Researcher: The target is a BadM/Rrf2-family transcriptional regulator from Proteinivoraceae, possibly just one domain of it.
Target sequence: MRLTTKGEYGVRALAALAHHYKQGPLTLKEIAQREHLPELYLEQIFRELKKAGIIESIRGPKGGYILAKDPKELTVGDAIRVLEGPIGPVECVIENSSVEGCCTKEDNCITKFVWAKLRDSMTKVLDEIKFEDIVKDIK
Starting binder, 90 residues: DEELFEEAEELVWEIYDEFYALEEVDDELERQMREIHDEFDELYDAFEEIEDGNDEYEEEFERDAKEFLKNARKFRKVLRERRRELERRR

Folding the sequences together gives this model.
């Protein structure tokens, strides 16, 4: 896995929802305008986040989206796994890897230890950062 | 069916990235992007019905997924040609 535009935009959109937490829903258009994100792109990101239970939609003219989980408990790692898949710098060492064809004993065996340590550090960092932490640090 | 949907999903995300990376987009290109977006939304809804056990959607889904892939691949070529044109103007 590598962090892509999808993951970046998703984390930024969730941070906007976390910032607005308990102040009512935000529409997708409002979030797109606040974060300068493409609206159609964000629509598909939110479809995935809603399916995963990270956000909920609220119906009606005053509706929009809210976080389904408390920003004190929702981690950046949770969001990245939904949007980008298992965390890891290379396929051979992603979380819960079952990609056996990726591991060649001649190249990956020599350096796999290094990439596994990087994966563990990435996982630790992403799972320690709550969305509430992002909101507080930005301000 | 799951493989077809995964292929369509991977392609549509590629298209989003390429479309929003263009420096200039005219009205026709925006209209085509909206069509691809709407077509994928319908395909996604159909796939969710299949996952919920509504097997009556399977035959239509396969047809629609193949049509989506055809249309999306054509549009990706349009995006790539436009990108090359803009890069030549730099």
């Amino acid at each position: 896995m590598r962090l892509t535009t999808k993951g970046e935009y998703g984390v930024r959109a969730l941070a906007a929802l976390a910032h607005h937490y308990k102040q009512g829903p935000l529409t997708l258009k409002e979030i797109a305008q606040r974060e300068h994100l493409p609206e159609l792109y964000l629509e598909q990101i939110f479809r995935e986040l809603k399916k995963a239970g990270i956000i909920e939609s609220i119906r009606g003219p005053k509706g929009g989206y809210i976080l389904a989980k408390d920003p004190k408990e929702l981690t950046v790692g949770d969001a990245i796994r939904v949007l980008e898949g298992p965390i890891g710098p290379v396929e051979c060492v992603i979380e819960n890897s079952s990609v056996e064809g990726c591991c060649t004993k001649e190249d990956n065996c020599i350096t796999k230890f290094v990439w596994a340590k990087l994966r563990d550090s990435m996982t630790k960092v992403l799972d320690e950062i709550k969305f509430e932490d992002i909101v507080k640090d930005i301000k | 069916d799951e493989e077809l949907f995964e292929e369509a999903e991977e392609l549509v995300w590629e298209i989003y990235d390429e479309f929003y990376a263009l420096e200039e987009v005219d009205d026709e290109l925006e209209r085509q992007m909206r069509e691809i977006h709407d077509e994928f939304d319908e395909l996604y809804d159909a796939f969710e019905e299949i996952e919920d056990g509504n097997d009556e959607y399977e035959e239509e889904f396969e047809r629609d997924a193949k049509e989506f892939l055809k249309n999306a691949r054509k549009f990706r070529k349009v995006l790539r040609e436009r990108r090359r044109e803009l890069e030549r103007r730099r």
Everything said here about structure and binding comes from calculation; nothing was measured at the bench. The first variant combines F40V and E51R, both in the binder's helix 2. F40 packs against target Q44, and E51 forms a salt bridge with target K51. Do these substitutions reduce the binder's affinity for the target?

Modeller: No, predicted affinity seems steady, so the starting design stays the best so far. V40 hardly reaches target Q44, and R51 now places a positive charge near the positive K51. The contacts look poorer, yet the prediction barely moves, and they don't explain why.

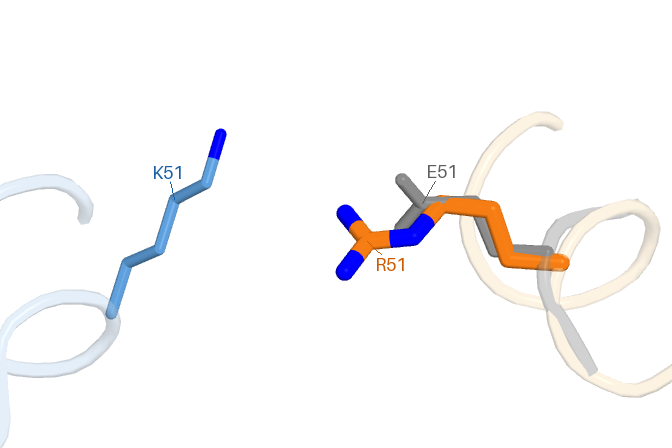
Close-up of E51R near target K51, with the old side chain gray, the new one orange and the target's residue blue. Dashes in these pictures mark polar contacts in a single prediction; the text follows the consensus of the predictions, so the two can differ.

Researcher: Next, W13T in helix 1 with H37S in helix 2. W13 packs on target K6, Y41, Q44 and I45 and hydrogen-bonds to E48. H37 packs on target L40, E43 and Q44 and hydrogen-bonds to E43. Could this pair boost binding?

Modeller: No, it likely reduces binding, and the best design so far is unchanged. The model finds no dependable pose, so new contacts can't be read. Both replacements are much smaller, which probably costs packing, but the pair can't be split.

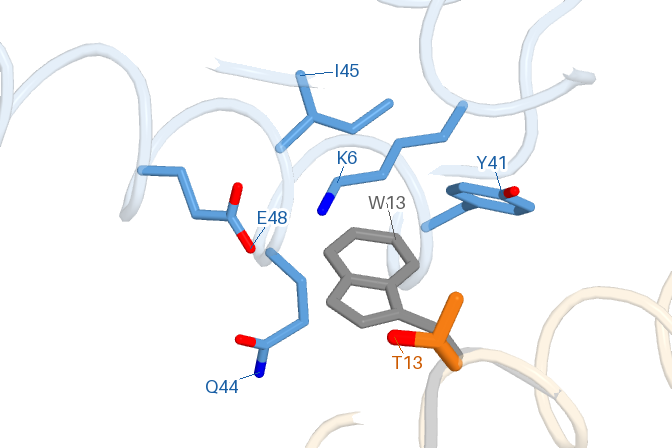
Close-up of W13T with target K6, Y41, Q44, I45 and E48.

Researcher: Now E9H and D17W, both in helix 1. E9 sits near target E48, a like charge, while D17 hydrogen-bonds to target Y41. Would this be considered an affinity-maturing change?

Modeller: No, it is predicted to erode affinity, and it isn't carried forward. Again the pose is too uncertain to assign contacts. Tryptophan is far bulkier than aspartate and may not fit at 17, though E9H could also contribute.

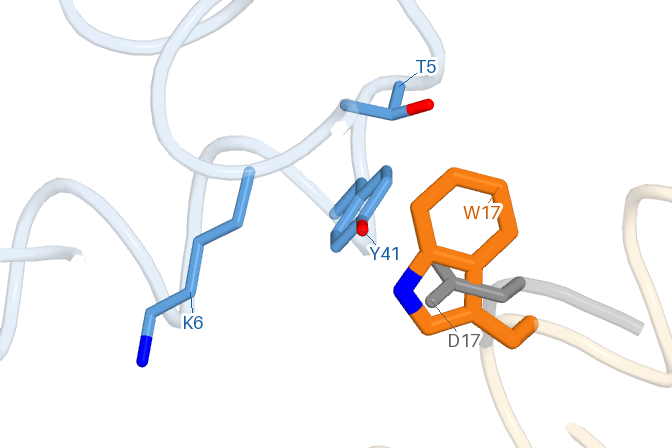
Close-up of D17W with target T5, K6 and Y41.

Researcher: I wonder about Y20L in helix 1 with F40Y in helix 2. Y20 packs on target P38 and Y41, and F40 on target Q44. How well does this variant recognise the target?

Modeller: Recognition is predicted to suffer, so the starting design remains the best. No trustworthy placement emerges. Leucine lacks tyrosine's aromatic ring, which may matter beside P38 and Y41, but F40Y can't be cleared of blame.

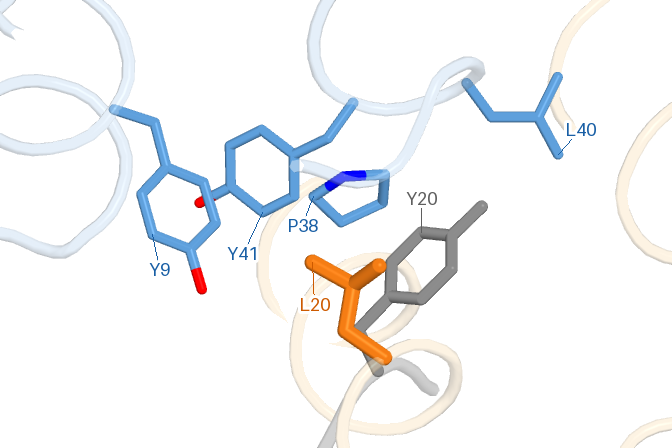
Close-up of Y20L with target Y9, P38, L40 and Y41.

Researcher: Is Y16F with H37L likely to strengthen binding? Y16, in helix 1, packs on target L40, Y41 and Q44. H37 packs on L40, E43 and Q44 and hydrogen-bonds to E43.

Modeller: No, the prediction is that it weakens binding, and the best design so far stands. The modelled interface is unreliable here too. Leucine at 37 can't replace histidine's hydrogen bond to target E43, which may be part of the cost.

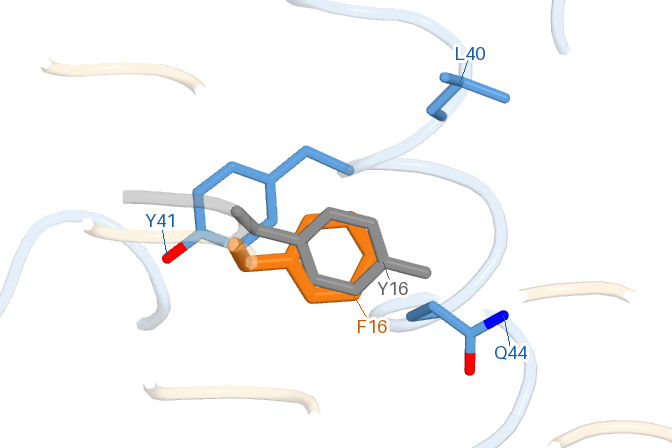
Close-up of Y16F with target L40, Y41 and Q44.

Researcher: Position 20 again: Y20G, once more alongside F40Y. The tyrosine's partners are still target P38 and Y41, and F40's is Q44. What is the binding consequence?

Modeller: Reduced binding, by prediction, so this variant is dropped. Its pose can't be trusted in detail. Glycine has no side chain to cover P38 and Y41, a plausible reason, but F40Y is present in both of these variants, so the two effects remain tangled.

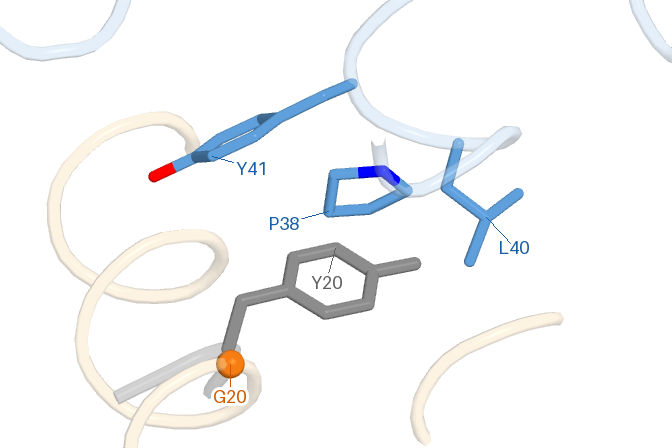
Close-up of Y20G with target P38, L40 and Y41.

Researcher: Back to position 13 with W13Y, plus F47Y in helix 2. W13 touches target K6, Y41, Q44 and I45 and hydrogen-bonds to E48; F47 has no steady target contact. Does this pair reduce affinity?

Modeller: No, predicted affinity seems to increase, and both substitutions are carried forward. Y13 packs on target K6, Y41, Q44 and E48, keeps the hydrogen bond to E48 and adds others to the backbone of Q44 and I45. Elsewhere, the backbone of binder D41 hydrogen-bonds to target R47, and binder E48 forms a salt bridge with R47. Y47 still has no steady contact, so the gain more likely comes from tyrosine at 13, which is both aromatic and polar.

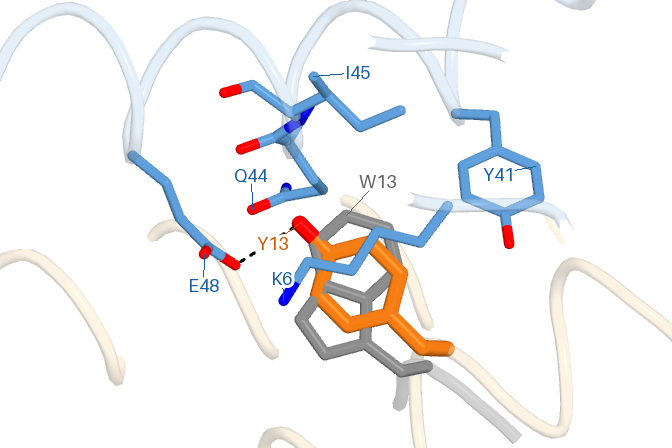
Close-up of W13Y with target K6, Y41, Q44, I45 and E48.

Researcher: Could Y16F with E48F boost binding of this new best design? Y16 packs on target L40, Y41 and Q44, and binder E48 has that salt bridge with target R47.

Modeller: No, it likely reduces binding, so the best design so far is kept. F16 packs on the same three residues. F48 packs on target K51 instead, giving up the salt bridge with R47. The D41 backbone hydrogen bond to R47 and the E51 salt bridge with K51 also disappear. Losing a negative charge beside basic residues is a likely reason.

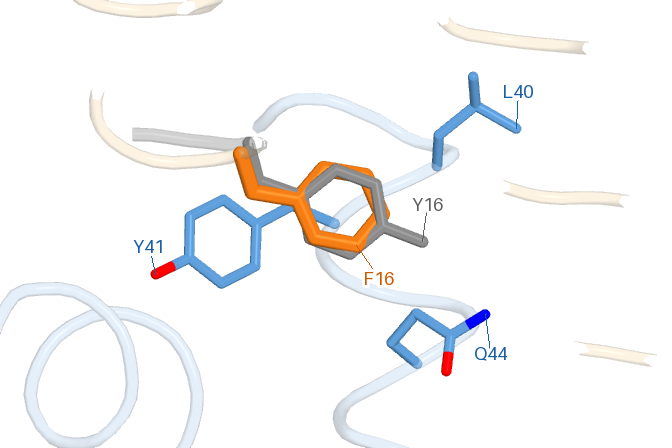
Close-up of Y16F with target L40, Y41 and Q44.

Researcher: Would H37Y with D41E be affinity-maturing? H37 packs on target L40, E43 and Q44 and hydrogen-bonds to E43. D41 hydrogen-bonds to Q44 and, through its backbone, to R47; it also has a salt bridge with R47 but lies close to the like-charged E43.

Modeller: No, it is predicted to erode affinity badly, and nothing is carried forward. The model offers no reliable pose. Both new side chains are larger, so crowding is possible, but neither substitution was separated from the other.

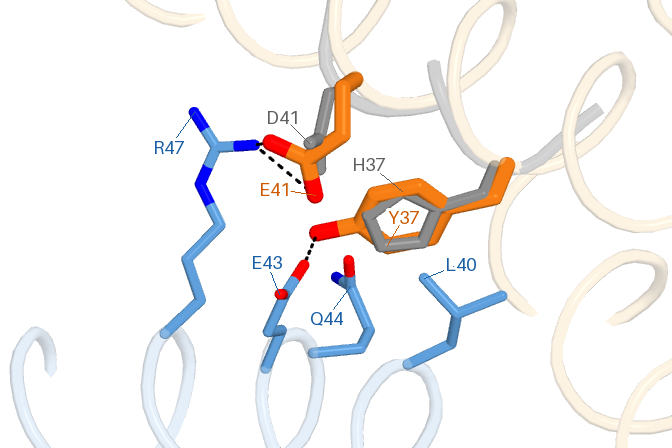
Close-up of H37Y and D41E with target L40, E43, Q44 and R47.

Researcher: Then how does D41V with E48D affect recognition? The old D41 contacts are those just described, and binder E48 has a salt bridge with target R47.

Modeller: Recognition is predicted to improve, and this becomes the best design so far. V41 packs on target R47, while D48 packs on K51 and forms a salt bridge with it. Binder R34 gains a salt bridge with target E43, and binder Y44 now packs on target E48 and K51. Removing the negative charge at 41 probably eases repulsion from E43, though E48D may deserve some of the credit.

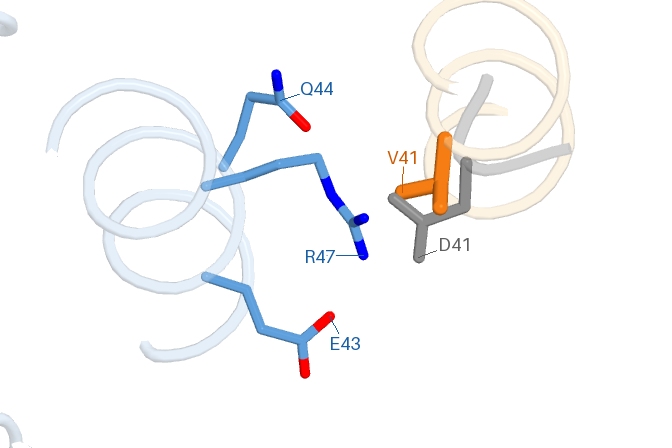
Close-up of D41V with target E43, Q44 and R47.

Researcher: Is Y16L with H37W likely to strengthen binding? Y16 still packs on target L40, Y41 and Q44; H37 packs on L40 and E43 and hydrogen-bonds to E43.

Modeller: No, it probably weakens binding by a wide margin, so the best design so far is retained. There is no credible pose to read. Tryptophan is much larger than histidine and may crowd the site, but Y16L came with it.

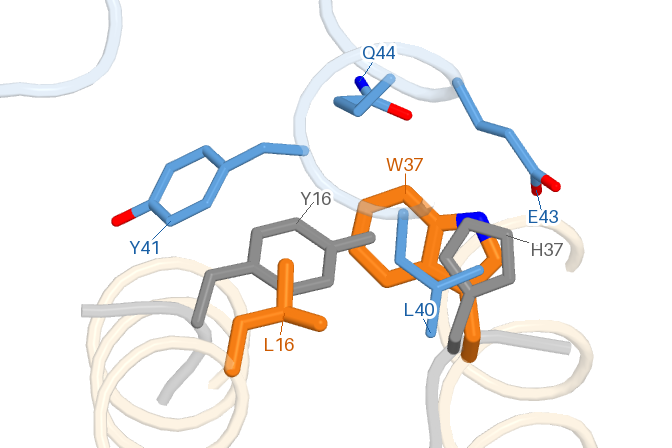
Close-up of H37W and Y16L with target L40, Y41, E43 and Q44.

Researcher: What is the binding consequence of Y13F with F40L? Y13 packs on target K6, Y41, Q44 and E48 and hydrogen-bonds to E48. F40 packs on Q44.

Modeller: Much reduced binding is predicted, and the variant is set aside. The contacts can't be resolved with confidence. Phenylalanine keeps the ring but can't make tyrosine's hydrogen bond, a probable cost; the share due to F40L is unknown.

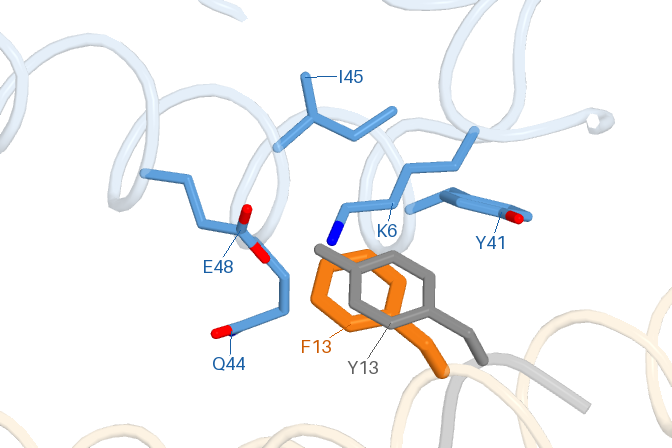
Close-up of Y13F with target K6, Y41, Q44, I45 and E48.

Researcher: Does Y16L with Y20S reduce affinity? Y16 packs on target L40, Y41 and Q44, and Y20 on P38 and Y41.

Modeller: Yes, predicted affinity seems to decrease, so neither substitution is kept. L16 preserves all three packing contacts, but S20 scarcely meets P38 or Y41. Y13 and Y44 gain hydrogen bonds to the backbone of target Q44 and R47, respectively. H37 switches its hydrogen bond from E43 to Q44, and Y44 stops packing on E48 and K51. The small serine is the likelier weak point.

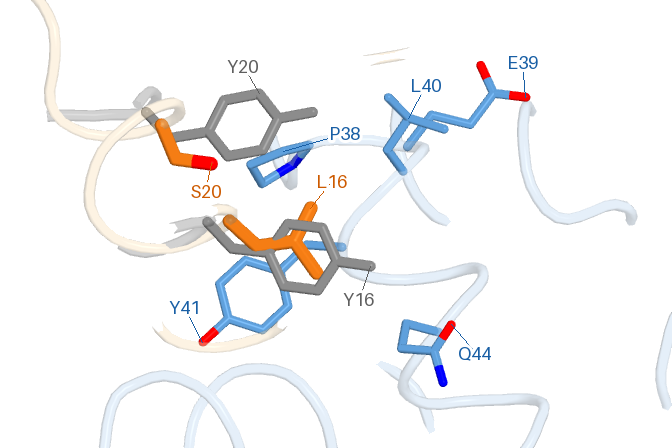
Close-up of Y16L and Y20S with target P38, E39, L40, Y41 and Q44.

Researcher: Could Y16L boost binding when paired with Y44D? Y16's contacts are as before, and Y44, in helix 2, packs on target R47, E48 and K51.

Modeller: Yes, it likely boosts binding, and both substitutions enter the best design so far. L16 again packs on L40, Y41 and Q44. D44 packs on R47 and forms salt bridges with R47 and K51. Y13 hydrogen-bonds to the backbone of Q44, H37 switches from E43 to Q44, and binder M33 replaces R34 in packing on L40. D48 no longer packs on K51. An acid facing two basic residues is a reasonable explanation, though Y16L may help too.

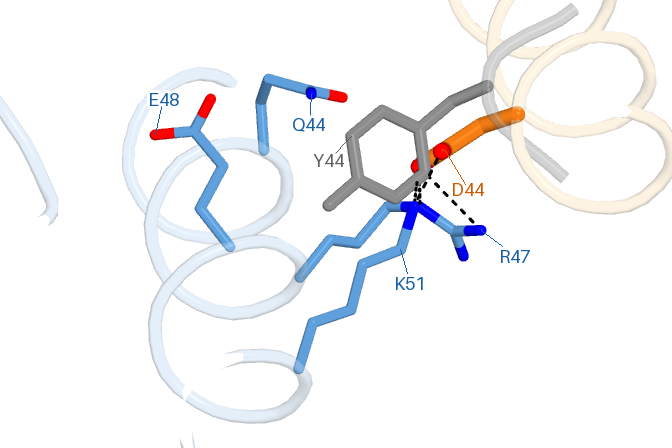
Close-up of Y44D with target Q44, R47, E48 and K51.

Researcher: Would H37F with D55F count as affinity-maturing? H37 packs on target L40, E43 and Q44 and hydrogen-bonds to Q44. D55, in helix 3, has no steady target contact.

Modeller: No, the prediction is eroded affinity, and the best design so far holds. F37 keeps the packing but loses the hydrogen bond, and M33 no longer packs on L40. F55 still makes no steady contact. The lost polar contact at 37 probably matters, though an indirect effect of D55F can't be excluded.

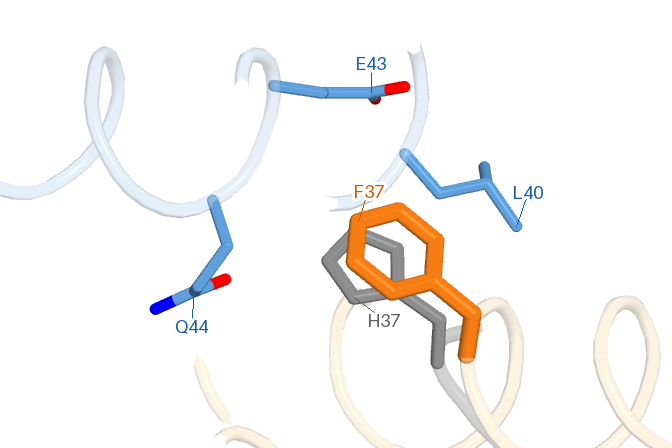
Close-up of H37F with target L40, E43 and Q44.

Researcher: And E6D in helix 1 with I50V in helix 2? Neither old residue has a steady target contact. How does recognition change?

Modeller: Recognition looks essentially the same by prediction, so the best design so far is unchanged. D6 and V50 also make no steady contact. Both changes are small and conservative, which fits the flat result.

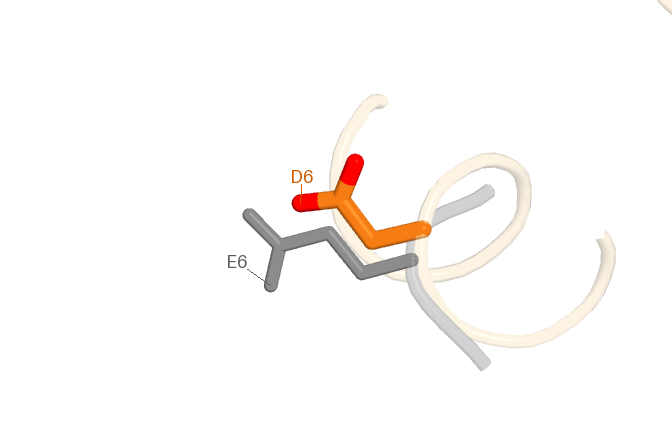
Close-up of E6D, where no target residue is close enough to be drawn.

Researcher: Which design finishes as the overall best?

Modeller: The one that gained Y16L and Y44D, on top of W13Y, F47Y, D41V and E48D. It is predicted to bind far better than the starting design.
Final binder: DEELFEEAEELVYEILDEFYALEEVDDELERQMREIHDEFVELDDAYDEIEDGNDEYEEEFERDAKEFLKNARKFRKVLRERRRELERRR

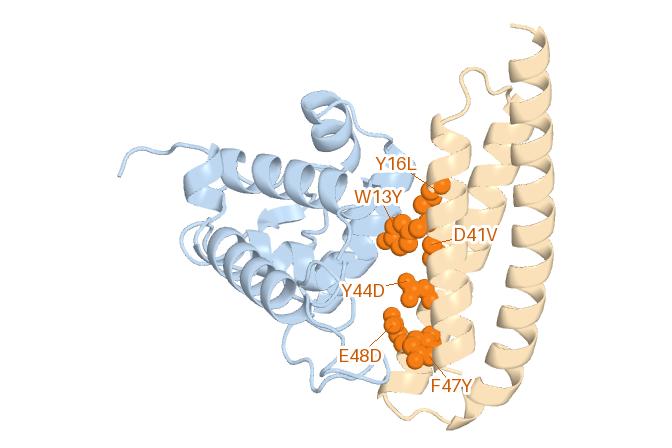
The whole final complex, with the target pale blue, the binder pale orange and the side chains that differ from the start shown as orange spheres.

Researcher: So what does this target want from a binder?

Modeller: The predictions favor two helices covering target residues 38 to 51, with K6 at the edge. In helix 1, position 13 favors tyrosine, an aromatic ring that can also hydrogen-bond; threonine and phenylalanine both appear in weaker variants. Position 16 needs packing on L40, Y41 and Q44, and leucine supplies it. Position 20 is best left as tyrosine: leucine, glycine and serine all coincide with losses, though never alone.

In helix 2, keep H37. Serine, leucine, tyrosine, tryptophan and phenylalanine all come with weaker predictions, again always in company. Position 41 accepts valine, which avoids a negative charge near target E43. Further along, aspartates at 44 and 48 suit the basic R47 and K51, whereas phenylalanine at 48 accompanies a loss. Yet E51R costs nothing visible alongside F40V, so not every salt bridge seems to count.

Avoid shrinking the aromatic residues at 13 and 20, or trading H37 for a purely greasy or bulkier side chain. Since every variant carries two substitutions, testing them singly would be the way to settle who deserves the credit.